# Designing a minibinder for a MarR family regulator

The target is a MarR family winged helix-turn-helix transcriptional regulator from Actinomycetes.

Target sequence: MVMILQARALEAKVEAGLRSIDLSLRRLGLMGHLQREPGISFSALARRAGIKVQSLHPIVDAMIADGYANAEGGVGQGRAAIIRLTDRGVEALDRANALIAEFDSSEFANEERAELGVALRRIGEVWLQERLAGTKSADT

Starting binder sequence: SDSDSEEELEEAAQELFREMRRRAEENGGSERGFELVDRFQDLFHVFFNNPRSFQSVFPFAMLGVLLEFAINVPGFSLRDILRFFQSILDFLFN

The predicted pose of the binder on its target:
């Protein structure tokens, strides 16, 4: 329970920081995909984000209106439209990534970050033990 | 290689998204469950696009959301959480 509350508080701080620069986790994730996969189609972006095309449309329209993205391509406005970050969009993405990286560094002091690393490894070890106890070739 | 473990991580996340939505639907269309899936997806996509810069906050936040989902949505197993985090650990540290 305490860990869930701590995680929720950190998530809220990240969202507040992004909101102060007119972004959200949803926008940041989509912008990250656009940067990693230049020339991704609208339908492919929706599939990558795990949302319906109809739900993606207003999000992309808002990013275009804010000057962060453009719709490009010879096929026009359909599912084949190509979405690309503008220079403003790239700059906003860089600011957001820097803000989060600073938050990651400052909120997790070296000792606390080491404890998180230990916790993540313990989760992996428990998972491995459960798989070995189940039906692994080692037959525990 | 890095490309193989990155692909495995994305596949693990997509499978987890589908399983979470299935469980939320099976529990009468759990509104809280769908909300938590959306939060998890948003966190994952940000993490996935820049994982080495976000090594602490996003894995911790994702774990918190998944544990909350398991508490609020009956039938969701700890095994699915552990499988996903094994994929994260493989990507980040192996």
């Amino acid at each position: 329970m305490v860990m869930i509350l701590q995680a929720r508080a950190l998530e809220a701080k990240v969202e507040a920081g992004l909101r102060s620069i007119d972004l959200s986790l949803r926008r940041l994730g989509l912008m990250g995909h656009l940067q990693r996969e230049p020339g991704i189609s609208f339908s492919a972006l929706a599939r990558r984000a795990g949302i319906k095309v109809q739900s993606l449309h207003p999000i992309v329209d808002a990013m275009i209106a804010d000057g962060y993205a453009n719709a490009e391509g010879g096929v026009g406005q359909g599912r084949a439209a190509i979405i690309r970050l503008t220079d403003r969009g790239v700059e906003a993405l860089d600011r957001a990534n820097a803000l989060i990286a600073e938050f990651d560094s400052s909120e997790f002091a070296n000792e606390e970050r080491a404890e998180l690393g230990v916790a993540l490894r313990r989760i992996g070890e428990v998972w491995l033990q459960e798989r070995l106890a189940g039906t692994k070739s080692a037959d525990t | 290689s890095d490309s193989d473990s990155e692909e495995e991580l994305e596949e693990a996340a997509q499978e987890l998204f589908r399983e979470m939505r299935r469980r939320a639907e099976e529990n009468g269309g759990s509104e809280r469950g769908f909300e938590l899936v959306d939060r998890f997806q948003d966190l994952f996509h940000v993490f996935f696009n820049n994982p080495r810069s976000f090594q602490s906050v996003f894995p911790f936040a994702m774990l918190g959301v998944l544990l909350e989902f398991a508490i609020n949505v009956p039938g969701f197993s700890l095994r699915d959480i552990l499988r996903f985090f094994q994929s994260i650990l493989d990507f980040l540290f192996n």

Every structure and every change in binding described here is computed, not measured.

## Helix 1 and the hydrophobic contacts

Q: Binder Glu6 forms a salt bridge with target Arg36, Gln14 grazes target Arg48, and Gln41 hydrogen-bonds to the backbone of target Ala49. What does E6K+Q14E+Q41S do?

A: Predicted binding is about the same, so the starting design remains the parent, the base for further swaps. Lys6 loses its bridge, Glu14 gains one with target Arg48, and Ser41 keeps the backbone bond. Loss and gain may cancel.

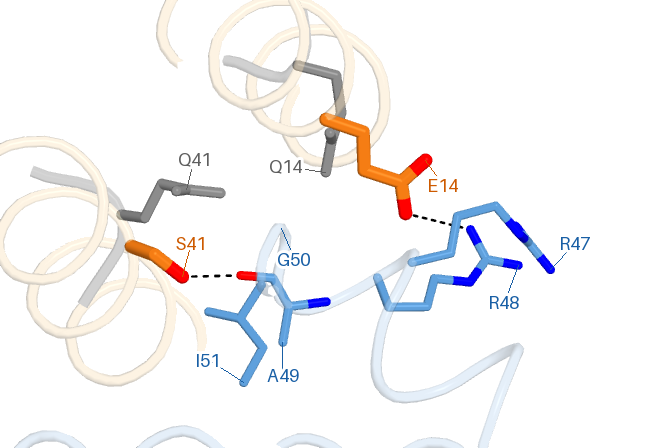
Q41S and Q14E near target Arg48 and Ala49, with old side chains gray, new ones orange and target residues blue. These views use one predicted model apiece and draw its polar contacts as dashes; only those that persist from model to model count as bonds in the text.

Q: Binder Arg21 brushes target Gly50, Val57 rests against target Phe103, Asp104 and Phe108, and Leu67 meets target Ile4. How does R21N+V57I+L67N fare?

A: It ties with the parent, which stays. The larger Ile57 trades target Phe103 for Leu10 and Val14, perhaps an even exchange. Asn67 still meets target Ile4, while Asn21 has no lasting partner.

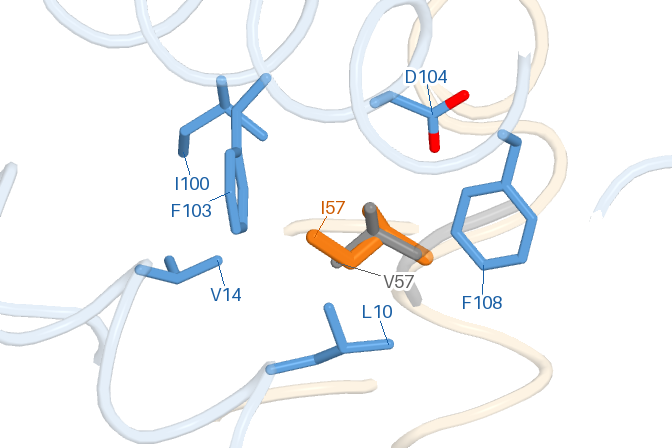
V57I among target Leu10, Val14, Phe103, Asp104 and Phe108.

Q: On binder helix 4, Leu89 only just reaches target Leu120, Arg121 and Gly124. What about L89I?

A: Predicted binding hardly moves, and the swap is dropped. Isoleucine branches differently but is no larger, and its contact stays just as faint.

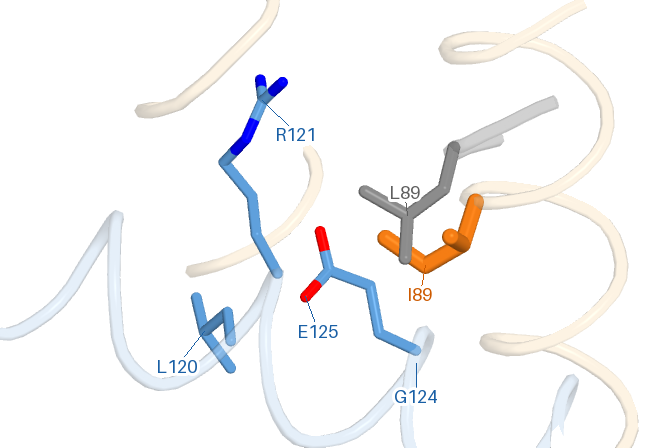
L89I facing target Leu120, Arg121 and Gly124.

## The loop between helices 2 and 3

Q: Binder Asn49 contacts target Gly29, Gly32, His33 and Arg36, Gln55 skims target Asp104, and Phe58 lies against target Leu25 and Ile100. What happens with N49S+Q55R+F58H?

A: This is a far poorer predicted binder and is discarded. Arg55 reaches target Ala101 and Asp104, but Ser49 loses target Arg36 and His58 loses target Leu25. Nearby binder Phe54 also sheds contacts. Polar histidine in a hydrophobic patch is a plausible cause, though the swaps are not separated.

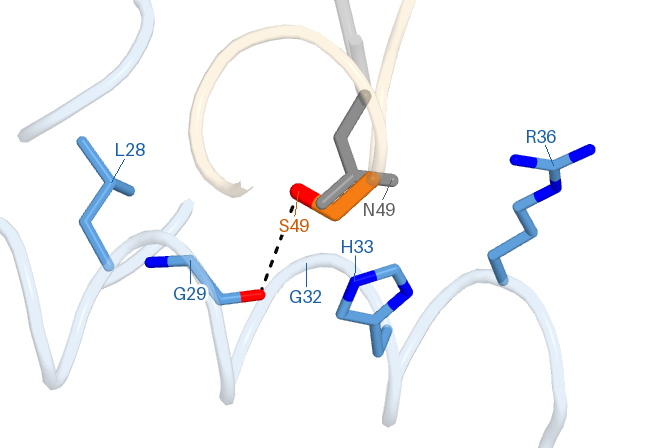
N49S beside target Gly29, Gly32, His33 and Arg36.

Q: Binder Gln55 has only that glancing contact with target Asp104. What does Q55A do alone?

A: The prediction is essentially unchanged, and the parent stays. Ala55 skims the same residue, suggesting that the glutamine side chain contributes little here.

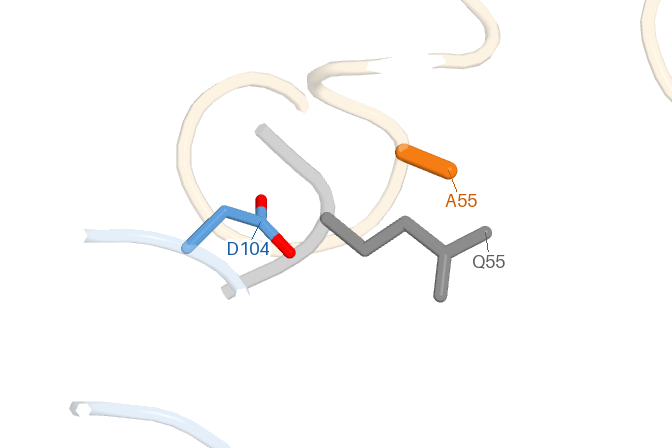
Q55A next to target Asp104.

## Helix 4 and the patch around target His33

Q: Binder Glu6 and Glu68 form salt bridges with target Arg36 and Arg8 respectively, while Leu89 sits loosely by target Leu120, Arg121 and Gly124. What comes of E6R+E68K+L89F?

A: The design is a better predicted binder and becomes the parent. Phe89 settles against those target residues, perhaps because its ring fills space beside glycine that leucine and isoleucine leave open. Both salt bridges vanish: Arg6 lies against like-charged target Arg36, and Lys68 retains contact with target Ile4. Added packing may outweigh those losses, but no swap can be credited alone.

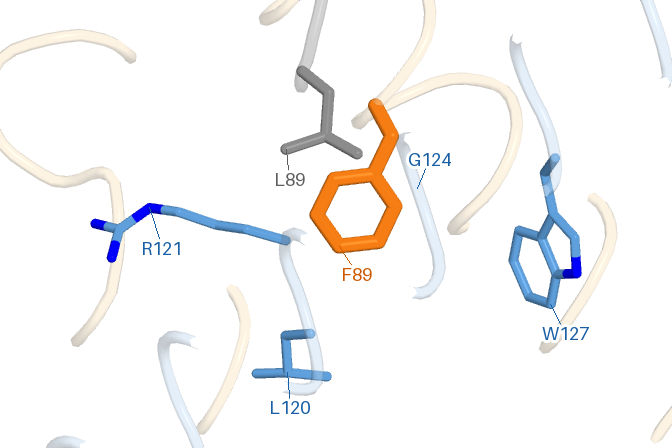
L89F with target Leu120, Arg121, Gly124 and Trp127.

Q: Binder His45 hydrogen-bonds to target His33 and the Ala49 backbone, Phe48 grazes target His33, and Gln86 leans on target Trp127. How does H45N+F48Y+Q86E compare?

A: A better predicted binder results, and all three swaps carry forward. Asn45 preserves the hydrogen bonds and also nestles against target Gly29. Tyr48 lightly touches target His33 and Arg36, and Glu86 loses its contact. Compact asparagine may fit this polar site more snugly, although the gain belongs to the set.

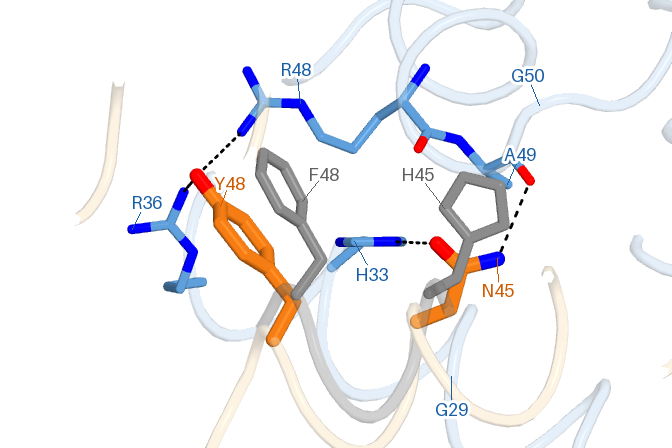
H45N and F48Y near target Gly29, His33, Arg36 and Ala49.

## Around target Asp104 and Gly50

Q: Binder Asn49 hydrogen-bonds to target Gly29 and His33, Ser56 contacts target Asp104, Phe108 and Arg113, and Asp90 has no regular partner. What does N49S+S56H+D90G change?

A: Predicted binding stays level, so the parent is retained. Ser49 keeps only target Gly32, and Gly90 makes no stable contact. His56 loses target Arg113 but adds a hydrogen bond to Asp104, possibly compensating.

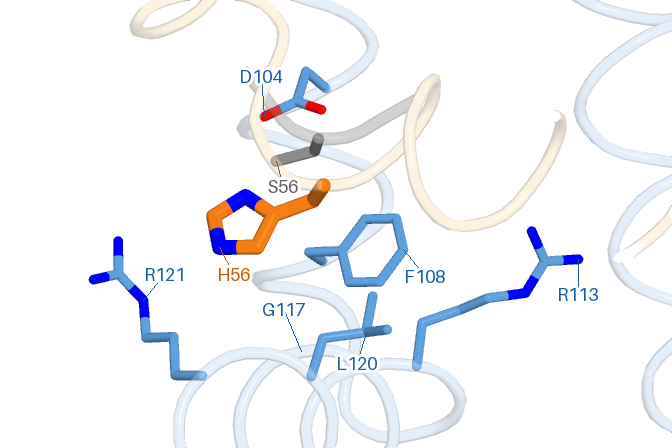
S56H near target Asp104, Phe108 and Arg113.

Q: Binder Arg21 sits at the edge of contact with target Gly50. What does R21N do by itself?

A: It makes no clear difference and is not kept. Asn21 falls out of contact while binder Phe17 meets target Gly50, so the arginine appears dispensable.

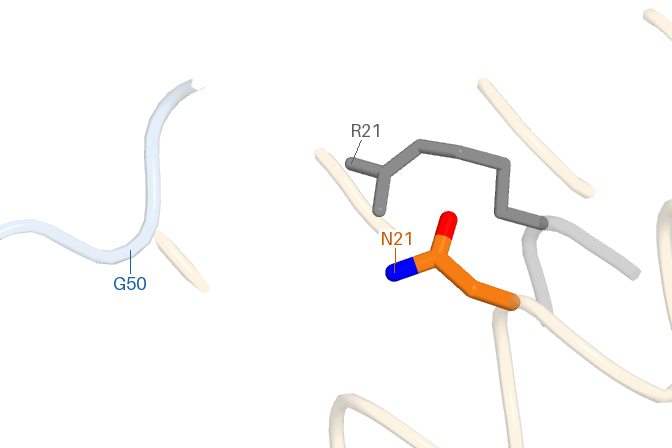
R21N near target Gly50.

Q: Binder Ser56 hydrogen-bonds to target Arg113, Ala61 brushes target Ala7 and Glu11, and Arg79 rests on target Trp127. Where does S56E+A61G+R79M lead?

A: To a poorer predicted binder, leaving the parent in place. Glu56 loses target Arg113 and lies against Asp104 and Phe108, while Met79 leaves target Trp127. Gly61 only brushes target Ala7 and may loosen helix 3, since glycine favors helices less than alanine does. Any of these could contribute.

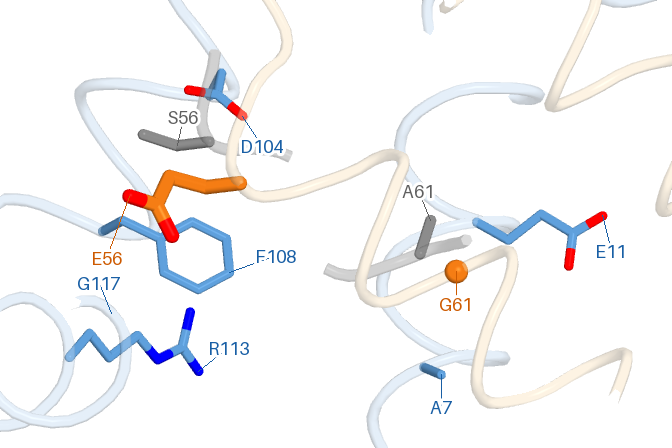
S56E and A61G with target Ala7, Glu11, Asp104 and Arg113.

Q: Binder Asn27 makes no lasting contact, Phe54 covers target Asn97, Ile100 and Ala101, and Ser56 adjoins target Asp104, Phe108 and Arg113. What about N27E+F54P+S56E?

A: It is a comparable predicted binder, and the parent stays. Glu27 remains unengaged, Pro54 meets target Ile100 and Asp104, and Glu56 keeps its backbone bond to Asp104 despite their like charges. The contacts do not explain why this is tolerated.

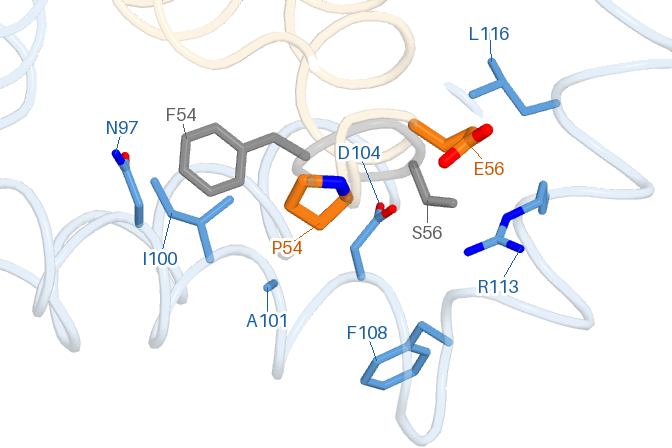
S56E and F54P near target Ile100, Asp104 and Phe108.

Q: At the start of binder helix 3, Ser56 hydrogen-bonds to target Arg113 and, through its backbone, to target Asp104. What follows from S56P?

A: This single swap gives a better predicted binder, the new parent. Pro56 gives up those bonds and sits against target Asp104, Phe108 and Gly117. The binder shifts: its Phe54 leaves the patch around target Ile100, and its Gln14 bonds to the backbones of target Arg47 and Arg48. Proline often suits a helix's first turn, and its rigidity may favor this new seating.

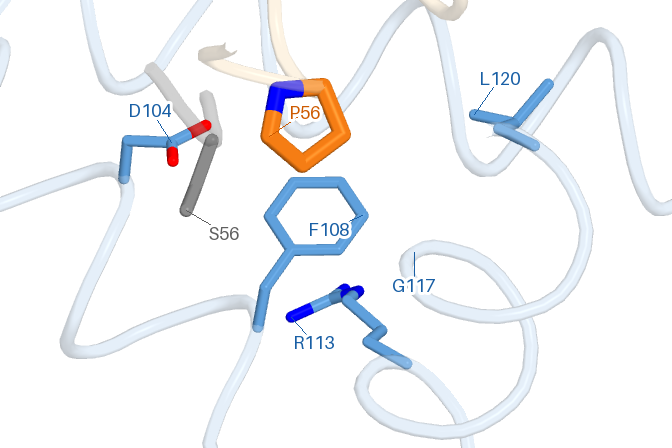
S56P beside target Asp104, Phe108 and Gly117.

## The central helices and their polar partners

Q: Binder Glu19 and Phe85 have no consistent target partners, and Val65 grazes target Glu11. How does E19A+V65R+F85L turn out?

A: It is a much poorer predicted binder and is set aside. Arg65 forms a salt bridge with target Glu11 and Leu85 reaches target Trp127, but binder Gln14 loses its backbone bonds and Lys68 approaches like-charged target Arg8. Bulky arginine may disturb the seating, or shrinking Phe85 may unsettle the binder's own packing.

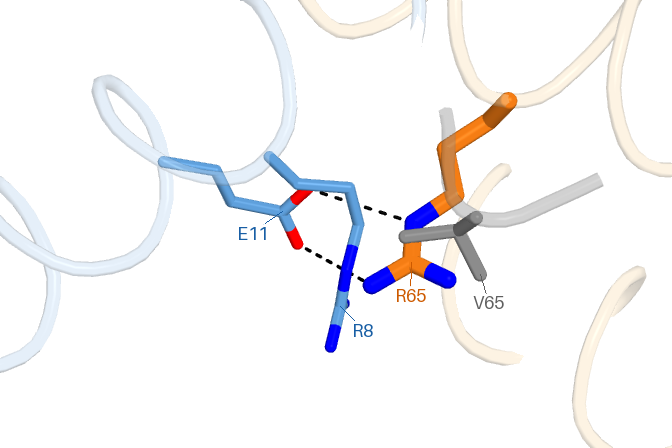
V65R near target Arg8 and Glu11.

Q: Binder Glu10 pairs with target Arg48, Leu43 presses against target Glu11 and Leu25, and Val57 contacts target Asp104. What does E10I+L43Q+V57I bring?

A: No appreciable change in predicted binding, and no change of parent. Ile10 touches target Arg48 without a salt bridge, Gln43 trades packing for a hydrogen bond to target Glu11, and Ile57 adds target Phe103 and Phe108. These effects may balance.

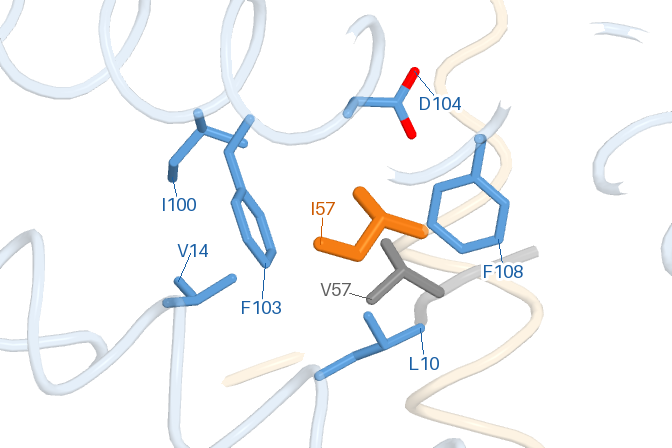
V57I with target Phe103, Asp104 and Phe108.

Q: Binder Asn45 tucks against target Gly29 and hydrogen-bonds to target His33 and the Ala49 backbone. What is the effect of N45L?

A: The design is a far poorer predicted binder, so asparagine stays. Leu45 touches target Gly29, Leu30 and Ala49, but its side chain cannot hydrogen-bond, and binder Tyr48 loses target His33 too. Since histidine and asparagine both make those bonds, polarity probably matters here.

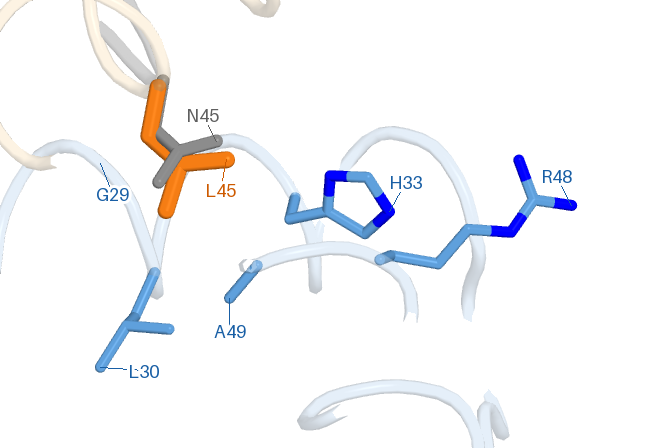
N45L among target Gly29, Leu30, His33 and Ala49.

Q: Binder Phe17 lies on target Gly50, Val65 skims target Glu11, and Ser77 has no stable contact. How does F17Y+V65R+S77D do?

A: It is a poorer predicted binder and is not adopted. Tyr17 keeps target Gly50 and Asp77 stays unengaged. Arg65 again bridges to target Glu11, now close to positive target Arg8, while binder Arg39 loses its own bridge to Glu11. Both designs containing V65R decline, which casts suspicion on it without isolating it.

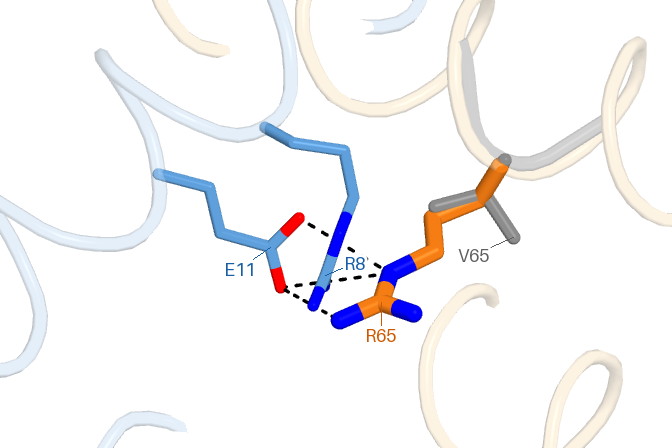
V65R near target Arg8 and Glu11, with the old binder overlaid on the new pose.

Q: Binder Gln14 bonds to the backbones of target Arg47 and Arg48, Arg21 brushes target Gly50, and Asn49 hydrogen-bonds to target His33 and Arg36. What happens with Q14L+R21Y+N49D?

A: The result is a poorer predicted binder, and the parent stands. Asp49 gains a salt bridge with target Arg36, Tyr21 remains marginal, and Leu14 merely grazes target Arg47. Losing glutamine's hydrogen bonds may cost more than the bridge returns.

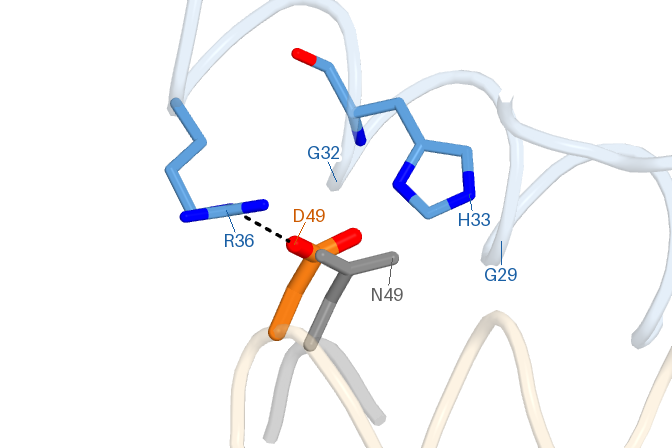
N49D beside target Gly32, His33 and Arg36.

## The whole interface

The best design carries E6R+H45N+F48Y+S56P+E68K+Q86E+L89F. It is a far better predicted binder than the start, with a confidently modelled interface.

Final sequence: SDSDSREELEEAAQELFREMRRRAEENGGSERGFELVDRFQDLFNVFYNNPRSFQPVFPFAMLGVLLKFAINVPGFSLRDILRFFESIFDFLFN

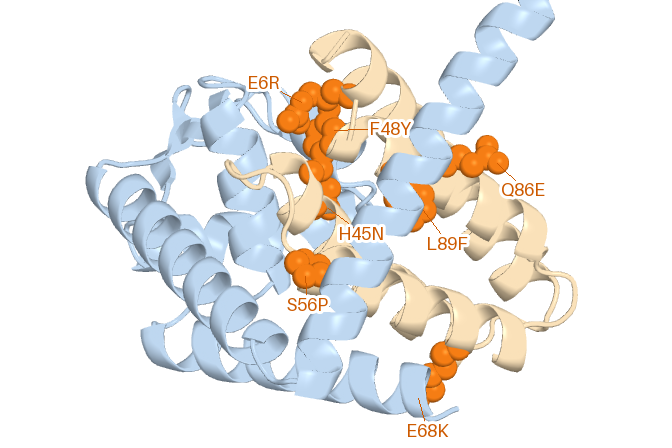
The final complex, with the target pale blue, the binder pale orange and side chains that differ from the start as orange spheres.

The predictions favor a compact hydrogen-bonding residue at binder position 45, facing target His33 and Ala49, and proline at position 56, beside target Asp104 and Phe108. Single swaps support polarity at the first and proline at the second. Less certainly, they favor a large aromatic at binder position 89, finally lying against target Ile123, Gly124 and Trp127, and a hydrogen-bond donor at position 14 for the target's Arg47 and Arg48 backbones.

Around these, the modelled interface rests on hydrophobic side chains: binder Val46 on target Leu25 and Leu28, Phe58 on target Ile100, and Phe60 among target Met3, Leu10 and Leu116. Binder Arg39 and Asp42 add salt bridges to target Glu11 and Arg26.

The predictions argue against leucine at binder position 45 and, from combined swaps only, against histidine at 58 and arginine at 65. They favor preserving close fit and existing hydrogen bonds over adding salt bridges, which appear in several of the poorer designs.